# Designing a minibinder for a Streptomyces integrase

The target is a site-specific integrase from an unclassified Streptomyces, possibly just one domain of it.

Target sequence: MPYFFTSSSHLVRNQRALGKLGFDVSQLLSGPAILPEGTPFFVDEDMRPVEPMCSYFFDLARHVGSESLRDYAYDLMGLEDFLAQVLDPPTDLLSATEADLVAFRRWRTQLAPVPVGPATWRRNRTAINGFYDWAVGAGLLGPV

Starting binder sequence: MSEEKKEELKKKIELVEEKFAEFIREYKKSGGKAVVDADDIKEFLKLVLDVIKQSDDEELTNKFKMQAQFILSLFDIKQ

Predicted starting complex, target first:
Amino acid sequence: MPYFFTSSSHLVRNQRALGKLGFDVSQLLSGPAILPEGTPFFVDEDMRPVEPMCSYFFDLARHVGSESLRDYAYDLMGLEDFLAQVLDPPTDLLSATEADLVAFRRWRTQLAPVPVGPATWRRNRTAINGFYDWAVGAGLLGPV
Amino acid sequence: MSEEKKEELKKKIELVEEKFAEFIREYKKSGGKAVVDADDIKEFLKLVLDVIKQSDDEELTNKFKMQAQFILSLFDIKQ
């Protein structure tokens, strides 16, 4: 799954350049008007945005710094990859059950080719919990 | 909204998606150093604005604003 990170300097420069040409993009920028540096964006093989990941990170970028955004992106991509490529039958982030998430913990900490230690798992768990809390609040999942 | 206007909006939504994908392919092809003509960016952004004005779908509006910001964040614009 290809991904990209934003550049605040490019966005500001391009906004100014278009403004000098008489084209005002302010309506396309939410407040704060500019996405933070390092906001991740995800696309599929057809270069179409991948949901719910894009929506989650758009919301998350307003609350956390760029370093945490990168770590959260990697952690959630790792879960999505497990659900799609390791789990049988395969599933996705919004269809995953609690049992599937328990299976991911076992795989990530024990069964994977390069298991992660406790500190890395705690970061993974924080990212996963944050995503599912958001998904419930956004109406994509029922309360659990 | 009439069925004709709903169909017109649907076509514009797909065109936004196609143009976005074209920009991302060009960005990847360039190795992340893509320079884009200001007219091409303006055409895309005008289409996004047109869709946002006609749609009452907040989720779509937020998606397209995000896509516009990513395109503005990835490219250098040349006149």
């Amino acid at each position: 799954m290809p991904y990209f990170f934003t550049s605040s300097s490019h966005l500001v420069r391009n906004q100014r350049a278009l403004g000098k040409l008489g084209f005002d993009v302010s309506q396309l920028l939410s407040g704060p008007a500019i996405l933070p540096e390092g906001t991740p964006f995800f696309v599929d093989e057809d270069m179409r945005p991948v949901e719910p990941m894009c929506s989650y990170f758009f919301d998350l970028a307003r609350h956390v710094g760029s370093e945490s955004l990168r770590d959260y992106a990697y952690d959630l991509m790792g879960l999505e990859d497990f659900l799609a490529q390791v789990l049988d039958p395969p599933t996705d982030l919004l269809s995953a059950t609690e049992a599937d998430l328990v299976a991911f913990r076992r795989w990530r900490t024990q069964l994977a080719p390069v298991p992660v230690g406790p500190a890395t798992w705690r970061r993974n768990r924080t990212a996963i919990n944050g995503f599912y809390d958001w998904a419930v609040g956004a109406g994509l999942l029922g309360p659990v | 909204m009439s069925e004709e206007k709903k169909e017109e909006l649907k076509k514009k939504i797909e065109l936004v998606e196609e143009k976005f994908a074209e920009f991302i392919r060009e960005y990847k092809k360039s190795g992340g150093k893509a320079v884009v003509d200001a007219d091409d960016i303006k055409e895309f952004l005008k289409l996004v604005l047109d869709v946002i004005k006609q749609s009452d779908d907040e989720e779509l509006t937020n998606k397209f604003k995000m896509q516009a910001q990513f395109i503005l964040s990835l490219f250098d614009i040349k006149q």

All the structures here are computer models, and every binding outcome is a prediction drawn from them, not a measurement.

## 1. F20L and A21G

In the binder's first helix, F20 rests on target F41 and P49, and A21 on target M47. What do F20L and A21G do?

Computed binding stays level, so the starting binder remains the template, the best design so far and the base for the next edits. Leucine reaches both of F20's partners, while glycine nearly loses M47. An aromatic ring seems optional at position 20.

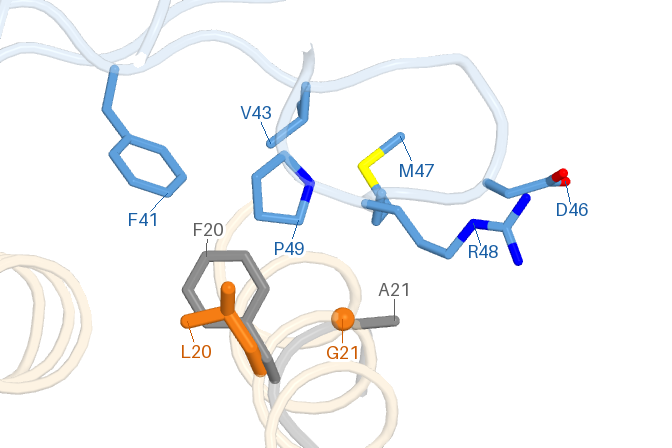
F20L and A21G near target F41, M47 and P49, with old side chains gray, new ones orange and target residues blue. The close-ups each come from a single predicted structure, whose polar contacts are dashed; the text counts only contacts that most of the models share.

## 2. E17A and F20V

Binder E17 lies against target R48, one helical turn before F20. How does the design fare with E17A and F20V?

It ranks alongside the template. Alanine only grazes R48, and valine keeps P49 but falls short of F41, so neither weakened contact appears essential.

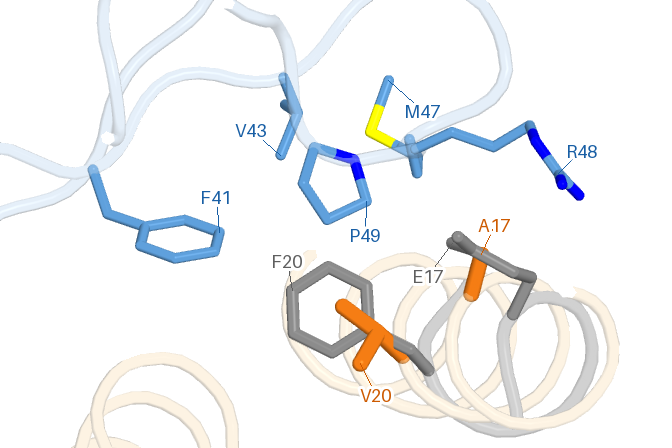
E17A and F20V beside target F41, R48 and P49.

## 3. M66T and I77V

M66, in the binder's third helix, touches target F58, and I77, in its terminal strand, touches target N14 and L18. What follows from M66T and I77V?

Predicted binding holds steady. Threonine trades F58 for target L35. Valine loses L18 but stays against N14, with a backbone hydrogen bond to it. The new contacts may offset the lost ones.

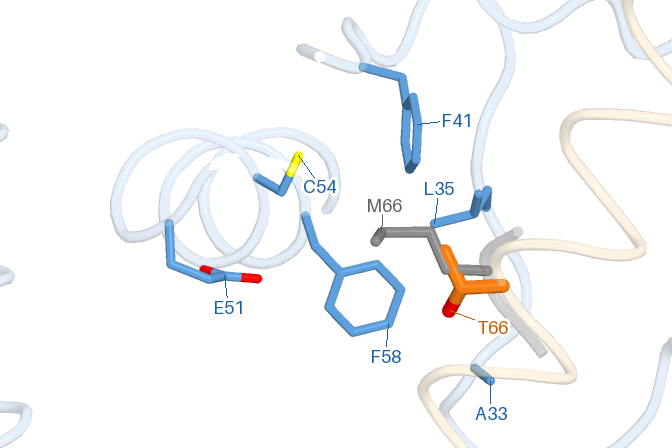
M66T near target L35 and F58.

## 4. A68I

A68, in the binder's third helix, sits against target L28. What is the effect of A68I?

The ranking is essentially unchanged. Isoleucine meets the same leucine, and contacts elsewhere are both gained and lost. There seems to be room for extra bulk, but no reward for it.

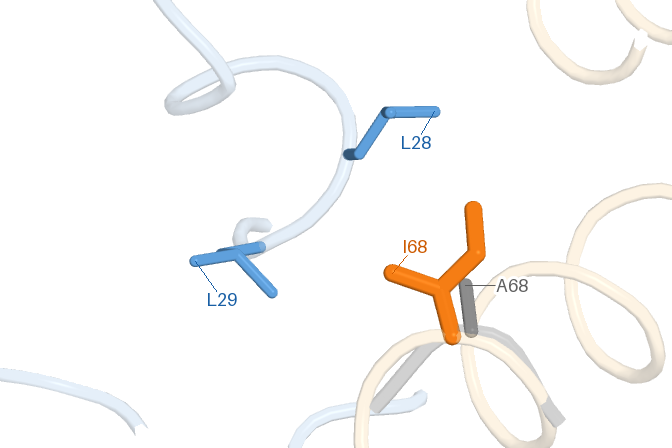
A68I beside target L28 and L29.

## 5. L49T

L49, in the binder's second helix, covers target Q27 and L28. Does L49T make a difference?

Computed binding hardly moves. The shorter, more polar threonine only brushes those residues, while binder K65 gains a hydrogen bond to the backbone of target S30, which may compensate.

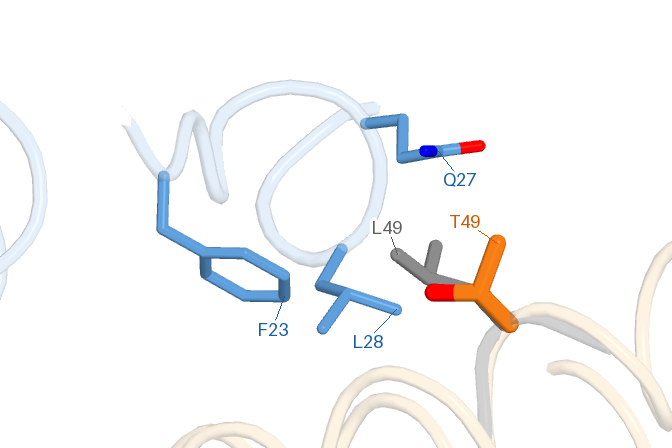
L49T facing target F23, Q27 and L28.

## 6. E14D

E14, in the binder's first helix, forms a salt bridge with target R48. What happens with E14D?

The design ties with the template. Aspartate keeps the charge but is one carbon shorter and makes no lasting contact with the target. The bridge probably contributes little.

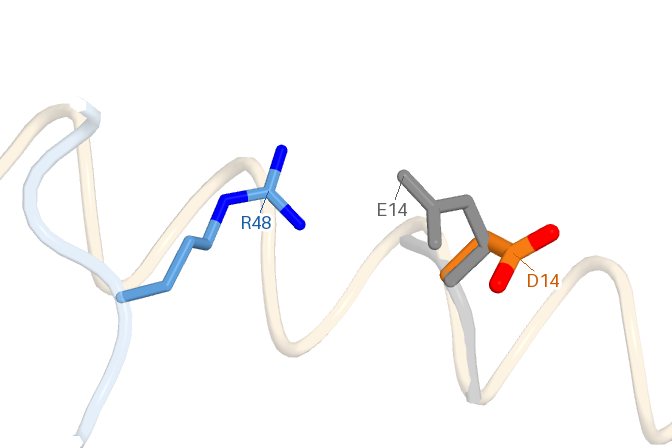
E14D near target R48.

## 7. A21S, K46R and M66I

Binder A21, K46 and M66, one in each helix, touch target M47, F23 and F58 respectively. Where do A21S, K46R and M66I leave the design?

It is neither a better nor a poorer predicted binder. All three contacts survive, serine adds a hydrogen bond to M47's backbone, and isoleucine also reaches target L35. These additions bring no evident benefit.

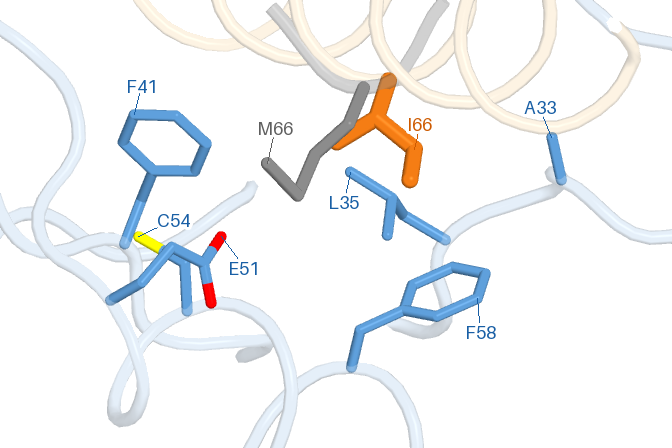
M66I near target L35 and F58.

## 8. K28W

K28, in the binder's first helix, lies across target F4 and M47. How does K28W compare?

It ranks about the same. Tryptophan keeps both partners and extends to target P2, while binder E17 slips off target R48. Simply covering more of this nonpolar patch seems insufficient.

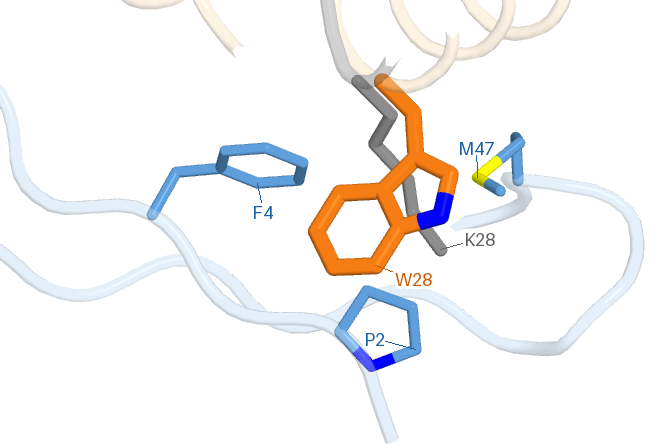
K28W beside target P2, F4 and M47.

## 9. L72Y and L74K

Near the end of the binder's third helix, L72 hydrogen-bonds through its backbone to target N14, and L74 lightly brushes target F4, F5 and H10. What comes of L72Y and L74K?

Computed binding goes down, and both edits are dropped. Tyrosine keeps the N14 bond and meets target L11, Q15, V25 and L29, while lysine hydrogen-bonds to F5's backbone. However, binder K42, Q69 and S73 lose contact with target L18, L11 and T6, respectively. A charge beside two phenylalanines may be costly, though this design cannot separate the edits.

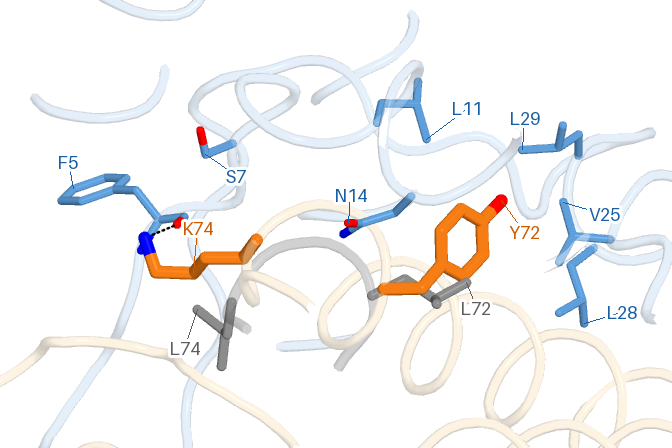
L72Y and L74K among target F5, L11, N14, V25 and L29.

## 10. E14P, K63L and L72Y

Binder E14 pairs with target R48, K63 in the third helix skims target P49, and L72 bonds to target N14. What about E14P, K63L and L72Y together?

This design ranks level with the template. Proline gives up the salt bridge, and leucine settles against P49. Tyrosine keeps the N14 bond and adds others to the backbones of target L11 and Q15. Since tyrosine is tolerated here, L74K becomes the likelier cause of design 9's decline, without being proven so.

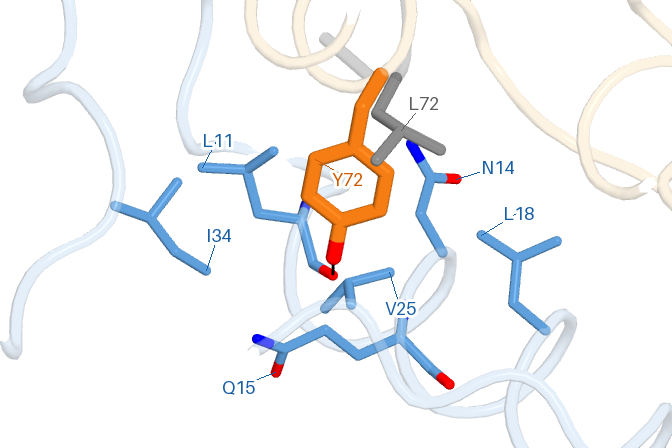
L72Y among target L11, N14, Q15, L18 and V25.

## 11. I24M and M66I

I24, in the binder's first helix, contacts target F4 and M47, while M66 meets target F58. Do I24M and M66I shift the prediction?

Computed binding stays where it was. Methionine keeps both partners, and isoleucine again spans target L35 and F58. One hydrophobic side chain appears to serve about as well as another.

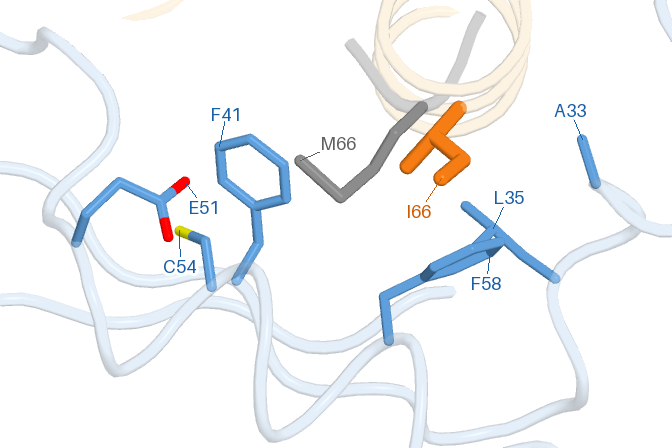
M66I with target L35, F41 and F58.

## 12. Y27F

Y27, in the binder's first helix, leans on target F4. What does removing its hydroxyl with Y27F do?

The ranking shows no real change. Phenylalanine holds the same contact, suggesting that the hydroxyl is dispensable.

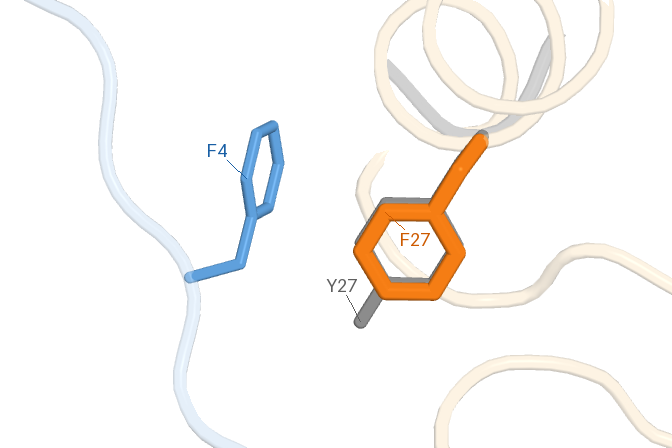
Y27F beside target F4.

## 13. E17D and L74V

Binder E17 touches target R48, and L74 has only glancing contact with target F4, F5 and H10. How do E17D and L74V fare?

The result is a comparable predicted binder. Aspartate scarcely reaches R48, and valine only skims H10. Position 74 apparently tolerates a smaller nonpolar residue.

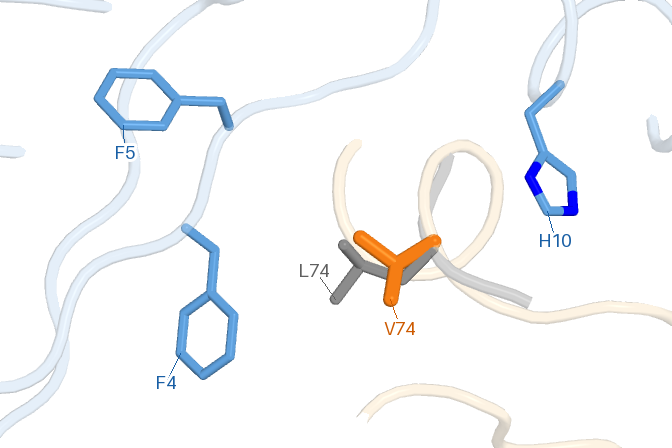
L74V near target F4, F5 and H10.

## 14. L72A and D76N

Binder L72 bonds to target N14, and D76, in the terminal strand, forms a salt bridge with target R13. What is the result of L72A and D76N?

Computed binding is little altered. The N14 bond survives, as it needs only the backbone, and neutral asparagine hydrogen-bonds to target H10 and R13. Those bonds may stand in for the charge pair.

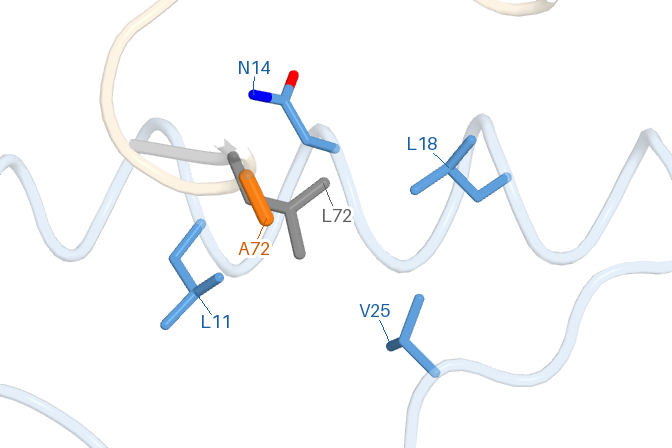
L72A near target L11, N14, L18 and V25.

## 15. K28E and K42I

Binder K28 touches target F4 and M47, and K42, in the second helix, lies on target L18 and F23. What do K28E and K42I bring?

The design ranks higher and becomes the template. Glutamate keeps only F4, while isoleucine retains both L18 and F23. A branched hydrocarbon plausibly suits that oily pair better than a charged lysine, but the gain cannot be assigned to either edit alone.

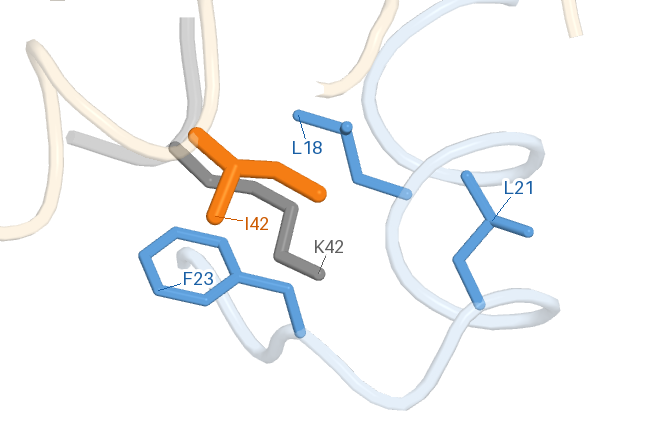
K42I against target L18, L21 and F23.

## 16. F70V

In the new template, F70 of the third helix touches target T6 and F41. What does F70V change?

Computed binding goes up, and valine is carried forward. It leaves T6, keeps F41 and picks up target F58. This lone edit earns the credit, perhaps because a compact side chain fits against the target's rings more easily than another ring does.

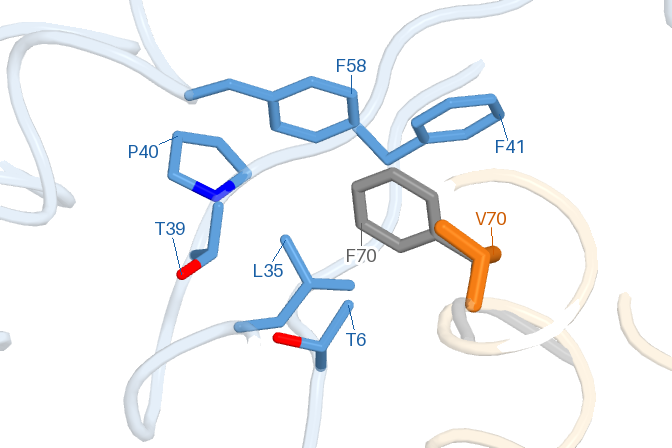
F70V among target T6, F41 and F58.

## 17. Y27L, V48M and Q79N

Binder Y27 rests on target F4, V48 in the second helix grazes target L28, and terminal Q79 brushes target A17 and L21. How do Y27L, V48M and Q79N turn out?

They yield a better predicted binder, and all three enter the template. Leucine keeps F4, methionine still only grazes L28, and asparagine sits more firmly on L21. Binder E28, K65 and Q69 gain contacts with target P2, P32 and the A33 backbone, respectively, while E14 and E17 release target R48. The binder may be seated slightly differently, but no single edit can be credited.

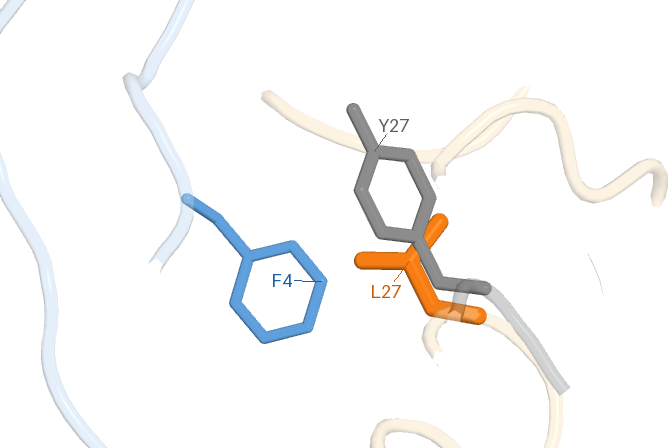
Y27L beside target F4.

## 18. E18K

E18, in the binder's first helix, makes only faint contact with target R48. What does reversing its charge with E18K do?

Computed binding is about even, so the template stands. Lysine finds no stable partner on the target, which suggests that this position is peripheral.

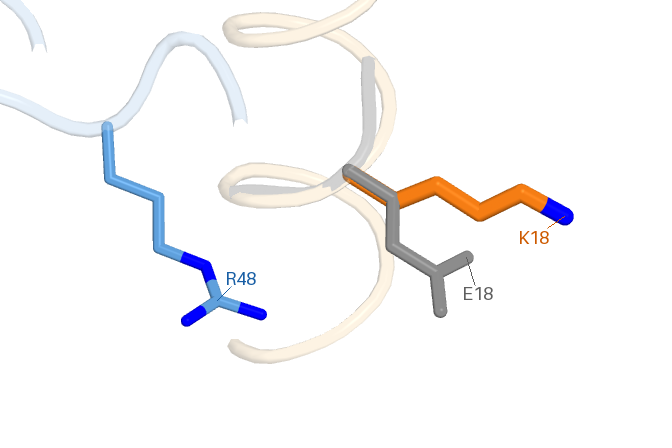
E18K near target R48.

## What this target wants

Design 17 is the best overall, carrying Y27L, K28E, K42I, V48M, F70V and Q79N. It ranks far higher than the starting binder, and its interface is predicted with confidence.

Final binder sequence: MSEEKKEELKKKIELVEEKFAEFIRELEKSGGKAVVDADDIIEFLKLMLDVIKQSDDEELTNKFKMQAQVILSLFDIKN

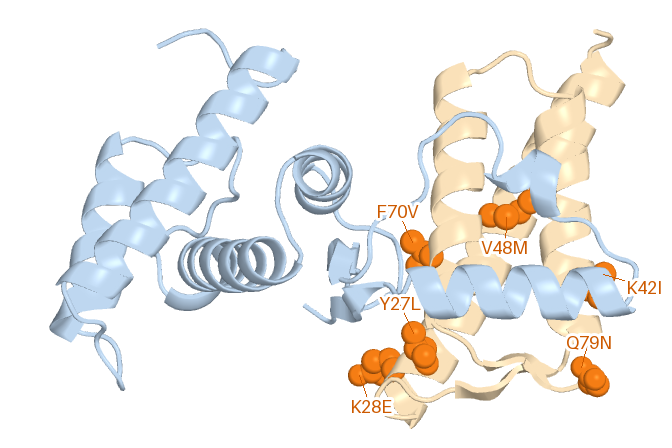
The whole final complex, with the target pale blue, the binder pale orange and side chains that differ from the start as orange spheres.

The predictions favor well-fitted nonpolar contacts from all three helices. In the first, binder F20, I24 and L27 cover target F41, P49, M47 and F4, and none needs to be aromatic. In the second, I42, L45 and L49 cover target L18, F23 and L28. In the third, M66 meets target L35 and F58, and a compact hydrophobic residue at 70, against target F41, is the best-supported single choice.

Polar contacts complete the modelled interface. Binder Q69 hydrogen-bonds to the backbones of target A33 and L35, and the backbones of 72 and 75 bond to target N14. Position 76 accepts aspartate or asparagine facing target H10 and R13.

The predictions give little reason to pursue salt bridges with target R48 or extra bulk at binder positions 28, 68 and 72. They argue for avoiding phenylalanine at 70 and tyrosine at 72 combined with lysine at 74, so a nonpolar residue is the safer choice at 74.